The starting design was an antibody Fv that sat against the strands and adjoining loops of large ribosomal subunit protein eL14 from Hyperthermus butylicus. All structures and binding effects described here were computed, and none was measured.

Target sequence: MPAIEVGRLCVKTRGREAGRKCVIVEIIDDNFVLITGPKDVSGVKRRRANINHIEVLPEKINIQPGASDEEVKKALEEAGLLDFMRERVRIELKPGLL

Starting design: VH: QVQLQQSGPRLVRPSQTLSLTCAISGDSISNYDLIWSWIRQSPSRGLEWLGRTFYNSRWKNDYAVSVKSRITVNPDTSRNQFTLQLNSVTPEDTALYYCARIDVYNSDFGFDYWGQGTLVTVSS VL: QSALTQPASVSGSPGQSITISCTGTSSVVRYLDLVSWYQQHPDKAPKVLLYDDSNRASGVSSRFSGSKSGNTASLTISGLQAEDQADYHCSSFSPSSREVFGGGTKLTVL

Modelled complex:
Amino acid sequence: MPAIEVGRLCVKTRGREAGRKCVIVEIIDDNFVLITGPKDVSGVKRRRANINHIEVLPEKINIQPGASDEEVKKALEEAGLLDFMRERVRIELKPGLL
Amino acid sequence: QVQLQQSGPRLVRPSQTLSLTCAISGDSISNYDLIWSWIRQSPSRGLEWLGRTFYNSRWKNDYAVSVKSRITVNPDTSRNQFTLQLNSVTPEDTALYYCARIDVYNSDFGFDYWGQGTLVTVSS
Amino acid sequence: QSALTQPASVSGSPGQSITISCTGTSSVVRYLDLVSWYQQHPDKAPKVLLYDDSNRASGVSSRFSGSKSGNTASLTISGLQAEDQADYHCSSFSPSSREVFGGGTKLTVL
Repeated sequence: MPAIEVGRLCVKTRGREAGRKCVIVEIIDDNFVLITGPKDVSGVKRRRANINHIEVLPEKINIQPGASDEEVKKALEEAGLLDFMRERVRIELKPGLL
Repeated sequence: QVQLQQSGPRLVRPSQTLSLTCAISGDSISNYDLIWSWIRQSPSRGLEWLGRTFYNSRWKNDYAVSVKSRITVNPDTSRNQFTLQLNSVTPEDTALYYCARIDVYNSDFGFDYWGQGTLVTVSS
Repeated sequence: QSALTQPASVSGSPGQSITISCTGTSSVVRYLDLVSWYQQHPDKAPKVLLYDDSNRASGVSSRFSGSKSGNTASLTISGLQAEDQADYHCSSFSPSSREVFGGGTKLTVL
């Protein structure tokens, strides 16, 4: 499984943005990370997220911890990942977990 | 419907431990979408988050820096409740204490349910 | 000193619109995380109005709306009513202080 680290792409698995892609931009602690889509790319606002509510992806971009949304967008563009980030993943949950 | 019901003493002497309980009905304290917090309110400092407990593969805690050396927040899954213990209190700890919940699934990090509040006075 | 600054008081007449601001004012609040707003009547616990900057909580009137631009979030109450008279609090996150609240705004309906 890919590591939870700065620059890791991931998918939100819970909440209103479930299925939308995001990038980890900062490790807050063992339980929470700061993520962004950015909003104008994947629709995910810059925010704190529980690590159990995201699923890591194989893709990673090179950014500094705390990178701005503009820096993240530029890095995504240089990696050819903008269209990939815009695609929403369908999230299916087991009955009774909802 | 979710309800948070607080209990505990309202008068505590300086240097003693303030202990409060928040009993939960309408949901499980072990629900991994939920975060359980203590917040206090005073005229001089307004609303002040103190700490939280939550289940994330195991029970986890996080505390405000201002009280980290004196606070413990404990879950009690058998009674579906969680507690606040604040050691070595001073009159500065006099406040209205609330327990509150975050539902990360439905409200992100907003506190969507609050207990009724307990006014705790610390005086000699 | 709160990491989030709100005006101490705001007033308006029935039927008018008012806006309450919430601004990050400290270097320890590097950016304004998703903002929540709470209404608190005297002797009552706070009640969540908005979360995620602009999403209304269940059962909250559409007269309450929220927005955010830069380091400032705003709560707008349209069609003011007498029962809107209350204290209003914003909240966000700070890496150093964790969960943070603004100092609160007393709304008076004249």

Antibody residues are marked HC (heavy chain) or LC (light chain) and numbered sequentially along each chain; unmarked residues belong to the target. The site was largely basic: HC Asp33 paired with Arg14, HC Asp108 with Arg47, LC Asp52 and LC Asp53 with Lys45, and LC Asp33 and LC Glu99 with Arg48. HC Ile35, HC Phe54 and HC Phe109 gathered around Phe32. This design was the first template, the running best on which each variant was built and against which it was judged.

According to the prediction, HC Tyr32→Ser/LC Ser54→Asp/LC Asn55→Asp made the binder far worse at holding the target. HC Tyr32 had hydrogen-bonded to Arg14, whereas the two LC residues had made little contact. The variant could not be placed reliably, so its contacts offered no explanation.

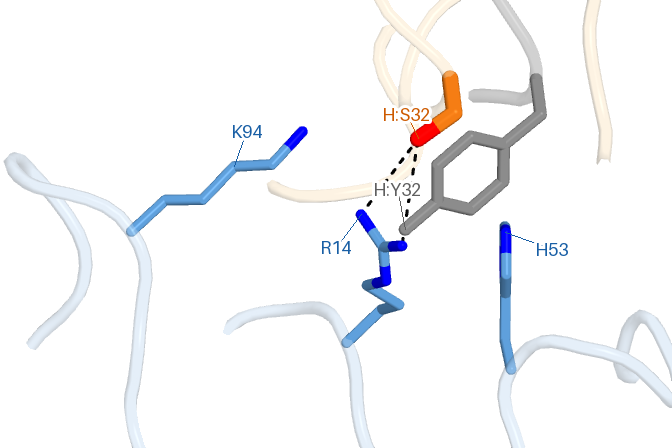
HC Tyr32→Ser, with the old side chain in gray, the new in orange, and target Arg14, His53 and Lys94 in blue. These views use one predicted model apiece and draw its polar contacts as dashes; the text follows the consensus of the predictions, so the two can differ.

Relative to the template, LC Ser54→Asp alone made the modelled interaction far weaker. The serine had no stable partner, and no dependable pose emerged. A third consecutive aspartate may have disturbed this loop.

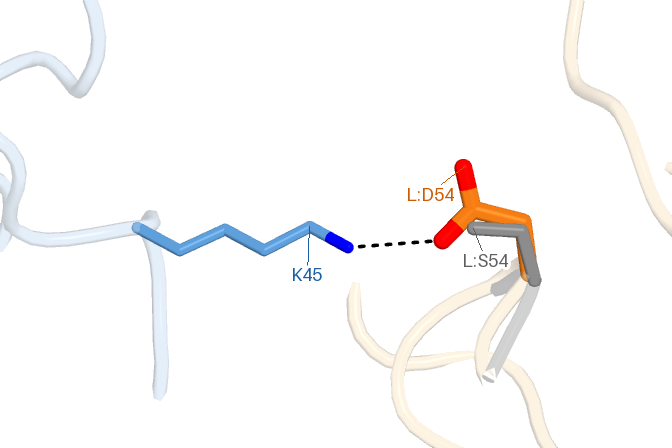
LC Ser54→Asp near target Lys45, with the old binder laid onto the new pose.

The expected effect of HC Tyr32→Ser/HC Asp33→Gly on affinity was strongly detrimental. The replaced residues had both held Arg14, and the aspartate also His53. Losing these bonds plausibly loosened CDR-H1, although the new pose was too uncertain to tell.

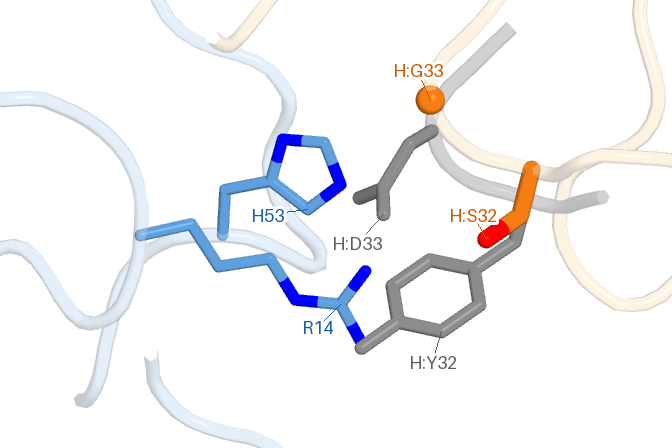
HC Tyr32→Ser/HC Asp33→Gly beside target Arg14 and His53.

The predicted consequence of HC Phe109→Tyr/LC Leu34→Asp was strengthened binding. The tyrosine stayed against Phe32 and Arg48 and added a hydrogen bond to the Asn50 backbone. The aspartate gave up the leucine's contact with Lys45 but engaged both the charge and the backbone of Arg48. Either could have helped, and both entered the template.

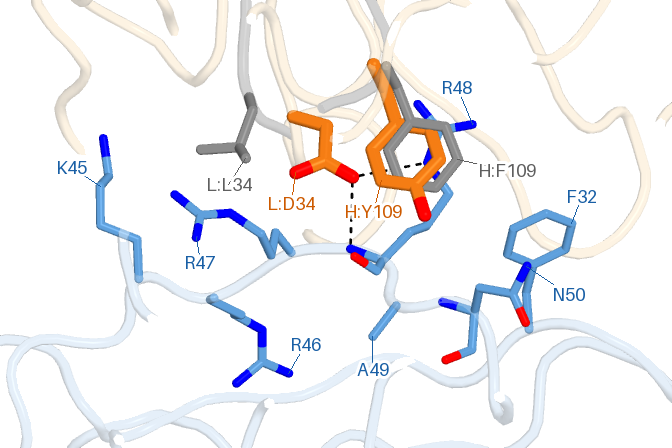
HC Phe109→Tyr/LC Leu34→Asp with target Phe32, Lys45, Arg48 and Asn50.

Against this new template, HC Asp33→Gly/HC Tyr109→Asp was computed to bind far worse. It removed a salt bridge to Arg14 and the ring lying on Phe32 and Arg48. No trustworthy pose remained, and the two losses could not be separated.

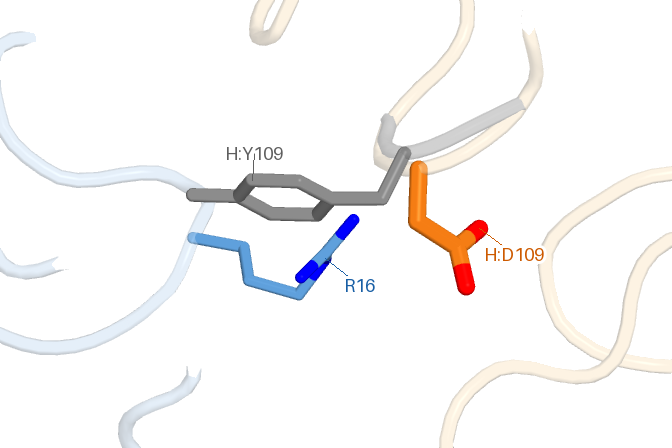
HC Tyr109→Asp and target Arg16, with the old binder laid onto the new pose.

After HC Tyr32→Ser/HC Asn56→Asp/LC Asp53→Val, the predicted affinity was much higher. The serine hydrogen-bonded to Arg14, where the tyrosine had rested on Arg14 and His53. HC Asp56 kept the bonds to Asn50 and Asn52, and the valine surrendered a salt bridge to Lys45. These local changes hardly explained the gain, though new CDR-L1 contacts with Glu26, Ile28 and Arg46 may have contributed. All three substitutions were carried forward.

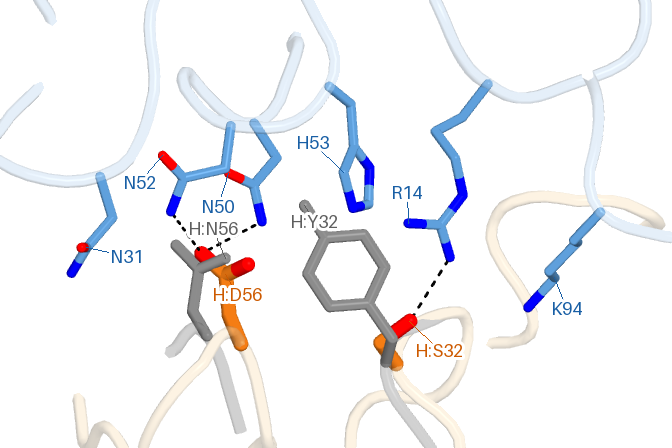
HC Asn56→Asp/HC Tyr32→Ser with target Arg14, Asn50, Asn52 and His53.

According to the prediction, HC Asp56→Asn/LC Asp34→Leu/LC Ser54→Asp left the binder about as good at holding the target. The asparagine added a bond to Asn31, and the leucine traded a salt bridge to Arg48 for packing on target Leu34, Arg47 and Arg48. LC Asp54, damaging earlier, now paired with Lys45, perhaps because its acidic neighbour was gone.

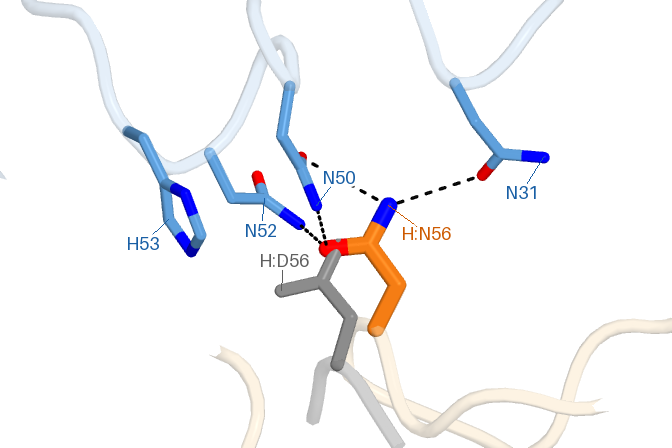
HC Asp56→Asn among target Asn31, Asn50 and Asn52.

Relative to the template, HC Asp56→Asn/HC Val104→Thr/HC Tyr105→Gly/LC Ser54→Asp made the computed interaction neither clearly stronger nor weaker. Unlike the valine, the threonine bonded to Asn50 and His53, and LC Asp54 again reached Lys45. The glycine lost the tyrosine's packing on Gly15 and Leu97, possibly offsetting those gains.

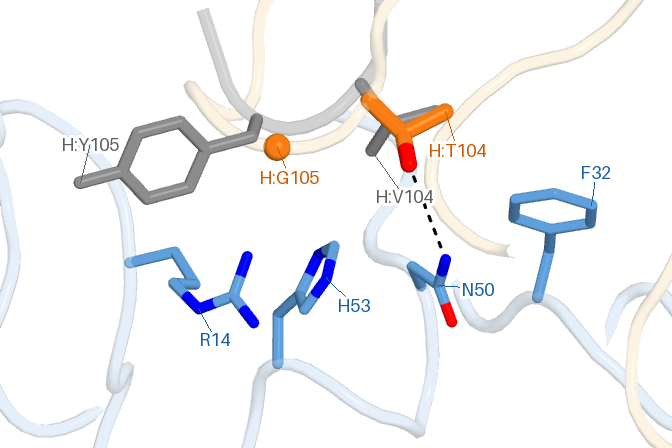
HC Tyr105→Gly/HC Val104→Thr near target Arg14, Asn50 and His53, with the old binder laid onto the new pose.

No appreciable effect on affinity was expected from HC Val104→Thr/HC Tyr109→Phe. Here the threonine, like the valine, found no lasting partner. Phenylalanine covered Phe32 and Arg48 as tyrosine had, suggesting that the ring's hydroxyl was dispensable.

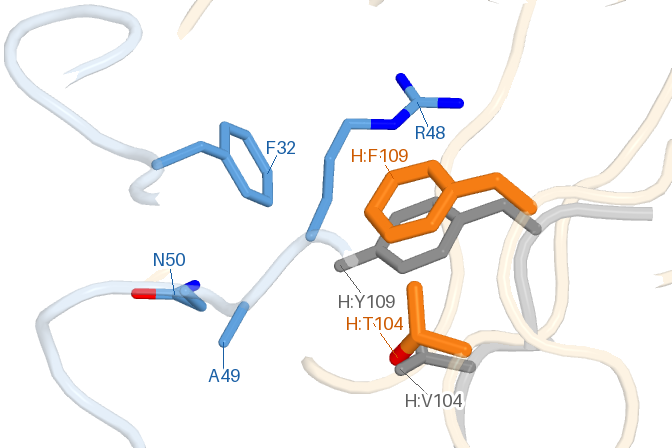
HC Tyr109→Phe/HC Val104→Thr with target Phe32, Arg48 and Asn50.

The modelled consequence of HC Tyr105→Leu/HC Asn106→Trp/LC Asp33→Gln was greatly weakened binding. Both new HC side chains touched Leu97, while LC position 33 lost its charge and moved from Arg46 to target Leu34. HC Tyr109 also left Phe32, so the bulky tryptophan may have displaced CDR-H3, although it was not tested alone.

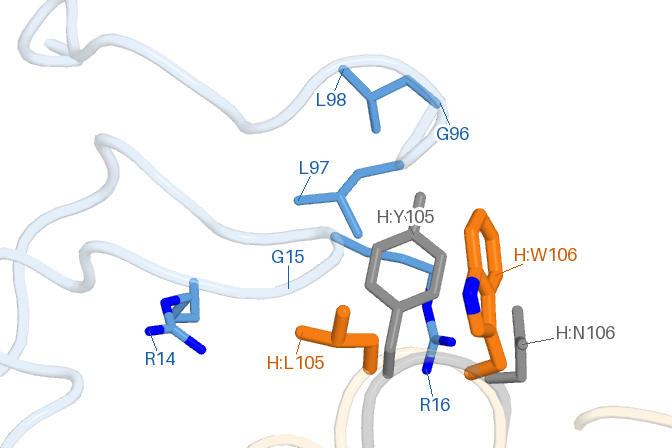
HC Tyr105→Leu/HC Asn106→Trp near target Arg14, Arg16 and Leu97.

Versus the template, HC Asp56→Asn/HC Val104→Thr/HC Tyr109→Phe/LC Ser54→Asp was predicted to bind better. The pose shifted: HC Asn56 exchanged Asn50 for Asn31, HC Thr104 took up Asn50, HC Phe109 added contact with Ala49 and a backbone bond to Arg48, and LC Asp54 paired with Lys45. HC Arg52 also left the like charge of Arg48 for Asp29. Each substitution had appeared in a neutral variant, so the benefit seemed to lie in the combination, which became the template.

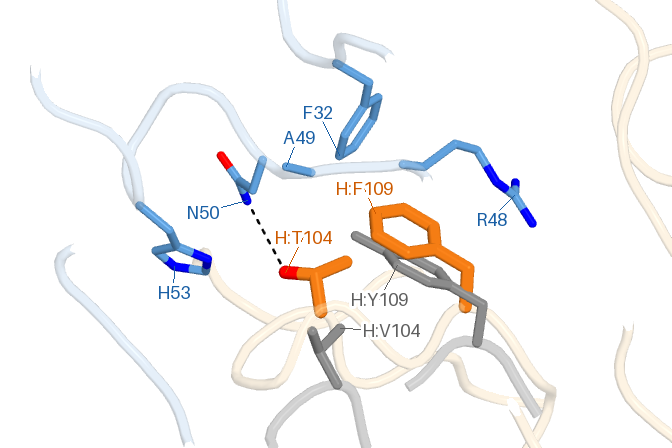
HC Tyr109→Phe/HC Val104→Thr with target Phe32, Arg48, Ala49, Asn50 and His53.

After HC Asp33→Ser/HC Asn56→Thr/LC Asp33→Tyr, the computed affinity was much lower. Serine and threonine lost the hydrogen bonds to His53, Asn31 and Asn52, perhaps for lack of reach. The tyrosine still lay against Arg46 but offered it no complementary charge.

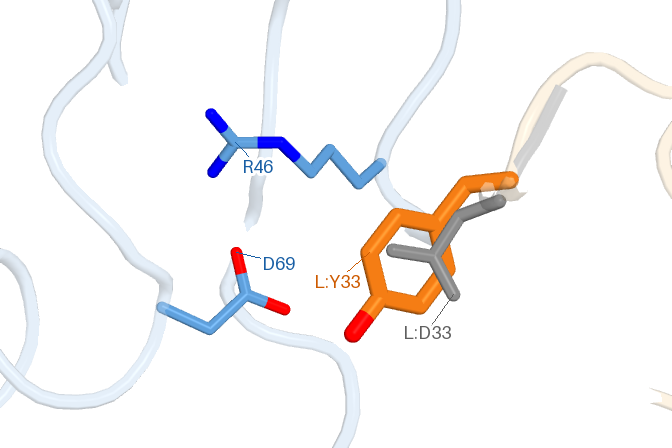
LC Asp33→Tyr near target Arg46 and Asp69.

According to the prediction, HC Lys60→Gln made the binder no better or worse at holding the target. Glutamine kept the hydrogen bond to Asn31 but not the salt bridge to Asp30, which therefore appeared to contribute little.

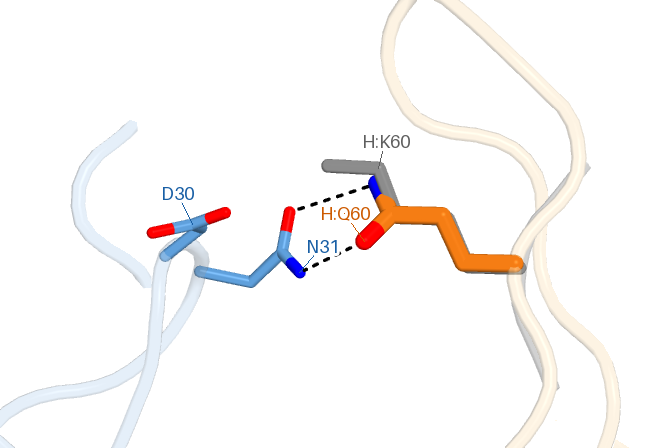
HC Lys60→Gln beside target Asp30 and Asn31.

Relative to the template, HC Phe54→Met/HC Asn106→Trp/LC Asp34→Glu/LC Phe93→Thr made the modelled interaction weaker. Methionine and glutamate retained their predecessors' partners in a shifted pose. The tryptophan replaced hydrogen bonds to Arg16 and Arg47 with packing on Gly15, Lys94 and Leu97, and the threonine lost Ile28; either change could have been costly.

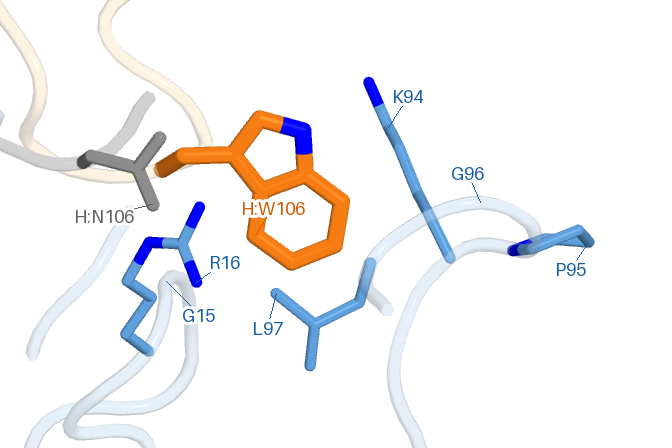
HC Asn106→Trp near target Gly15, Arg16, Lys94 and Leu97.

The expected effect of LC Asp34→Leu on affinity was slightly beneficial. Leucine gave up the polar bonds to Arg48 and nestled against target Leu34, Arg47 and Arg48, while HC Asp108 regained its salt bridge to Arg47. Covering the arginines' aliphatic stems may have been worth a little more than another charge pair. The leucine joined the template.

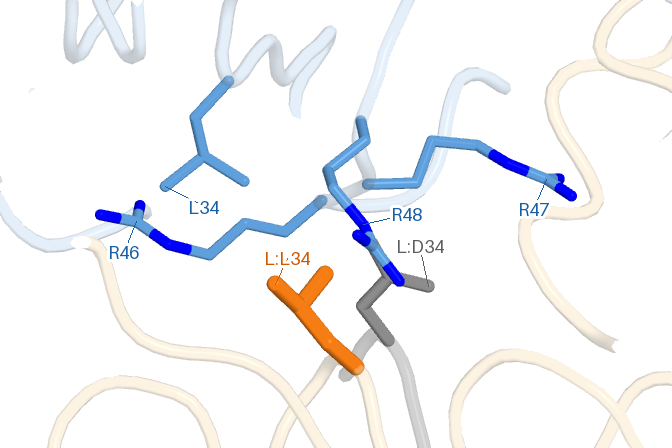
LC Asp34→Leu with target Leu34, Arg47 and Arg48.

The predicted consequence of HC Tyr105→His/LC Asp52→Ala was preserved binding. Histidine lay on Arg14 and Gly15 as tyrosine had. Alanine lost the salt bridge to Arg47 but kept a backbone bond to Lys45, which required no acidic side chain.

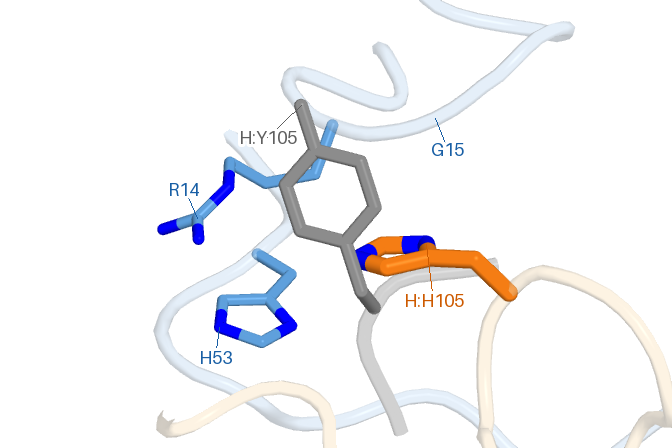
HC Tyr105→His near target Arg14, Gly15 and His53.

Versus the template, HC Tyr105→Asp/LC Tyr51→Glu was computed to bind about equally well. The aspartate stayed against Arg14 and exchanged contact with Gly15 for a hydrogen bond to His53. LC position 51 only grazed Lys45 with either side chain.

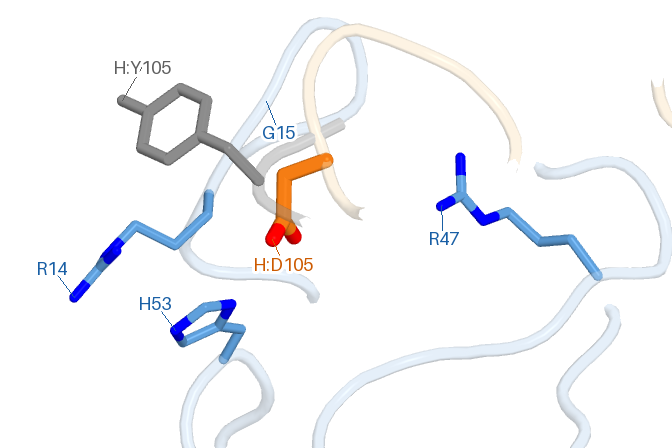
HC Tyr105→Asp near target Arg14, Gly15 and His53.

After HC Tyr105→Glu/HC Phe109→Asp/LC Glu99→Ile, the predicted affinity was far lower. The new acids paired with Lys12 and Arg48, but packing on Phe32 and Ala49 went with the ring, and isoleucine lost the LC salt bridge to Arg48. The added charge pairs apparently could not replace those contacts.

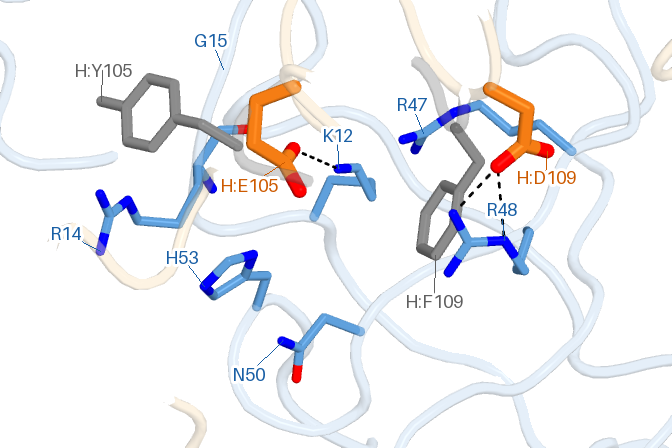
HC Tyr105→Glu/HC Phe109→Asp with target Lys12, Arg14, Arg48 and His53.

According to the prediction, HC Tyr105→Ala/HC Ser107→Asp/LC Asn55→Asp/LC Pro95→Thr left the hold on the target essentially unchanged. The aspartates turned hydrogen bonds with Lys12 and Lys45 into salt bridges, possibly balancing the alanine's reduced packing on Arg14 and Gly15. LC position 95 remained marginal.

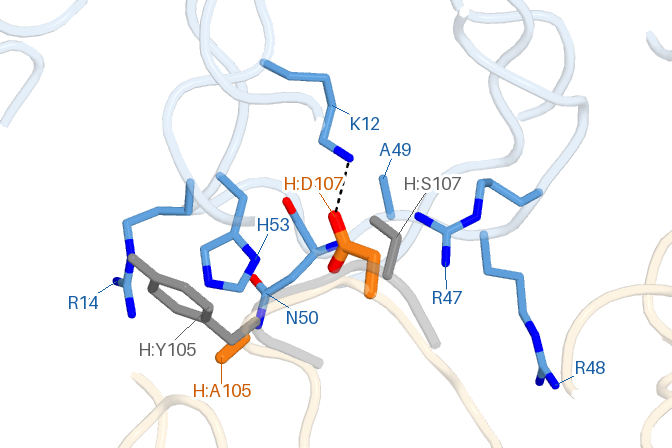
HC Ser107→Asp/HC Tyr105→Ala with target Lys12, Arg14, Arg47 and His53.

The best design overall was the template reached with the single substitution LC Asp34→Leu. It differed from the start by HC Tyr32→Ser/HC Val104→Thr/LC Asp53→Val/LC Ser54→Asp and was predicted to bind far better, with a confidently modelled interface.

Final design: VH: QVQLQQSGPRLVRPSQTLSLTCAISGDSISNSDLIWSWIRQSPSRGLEWLGRTFYNSRWKNDYAVSVKSRITVNPDTSRNQFTLQLNSVTPEDTALYYCARIDTYNSDFGFDYWGQGTLVTVSS VL: QSALTQPASVSGSPGQSITISCTGTSSVVRYLDLVSWYQQHPDKAPKVLLYDVDNRASGVSSRFSGSKSGNTASLTISGLQAEDQADYHCSSFSPSSREVFGGGTKLTVL

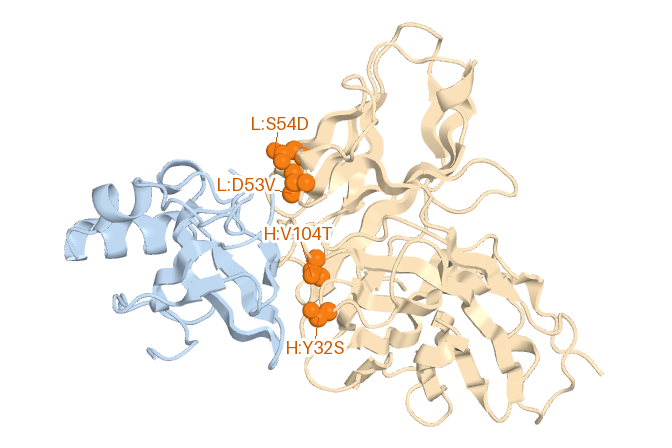
The final complex, with the target in pale blue, the binder in pale orange and side chains that differ from the start as orange spheres.

Taken together, the predictions favored a nonpolar centre surrounded by polar and acidic groups. At the centre, an aromatic ring at HC 109, either phenylalanine or tyrosine, covered Phe32 and Arg48, supported by HC Ile35, HC Phe54, LC Leu34 and LC Phe93. Around it, LC Glu99, HC Asp108 and LC Asp54 met Arg48, Arg47 and Lys45, and LC Asp33 lay against Arg46. Compact hydrogen-bonding residues suited HC 33, 56, 104 and 106, facing His53, Asn52, Asn50 and the Arg16 backbone, while HC 105 accepted diverse side chains and HC 60 needed no charge.

The predictions disfavored aspartate at HC 109, tryptophan at HC 106 and loss of Asp33 from either chain, although each was seen only alongside other substitutions. They also did not reward acidity indiscriminately on this basic surface: LC Asp54 was accommodated in designs carrying LC Val53, but was best avoided where it completed a run of three aspartates.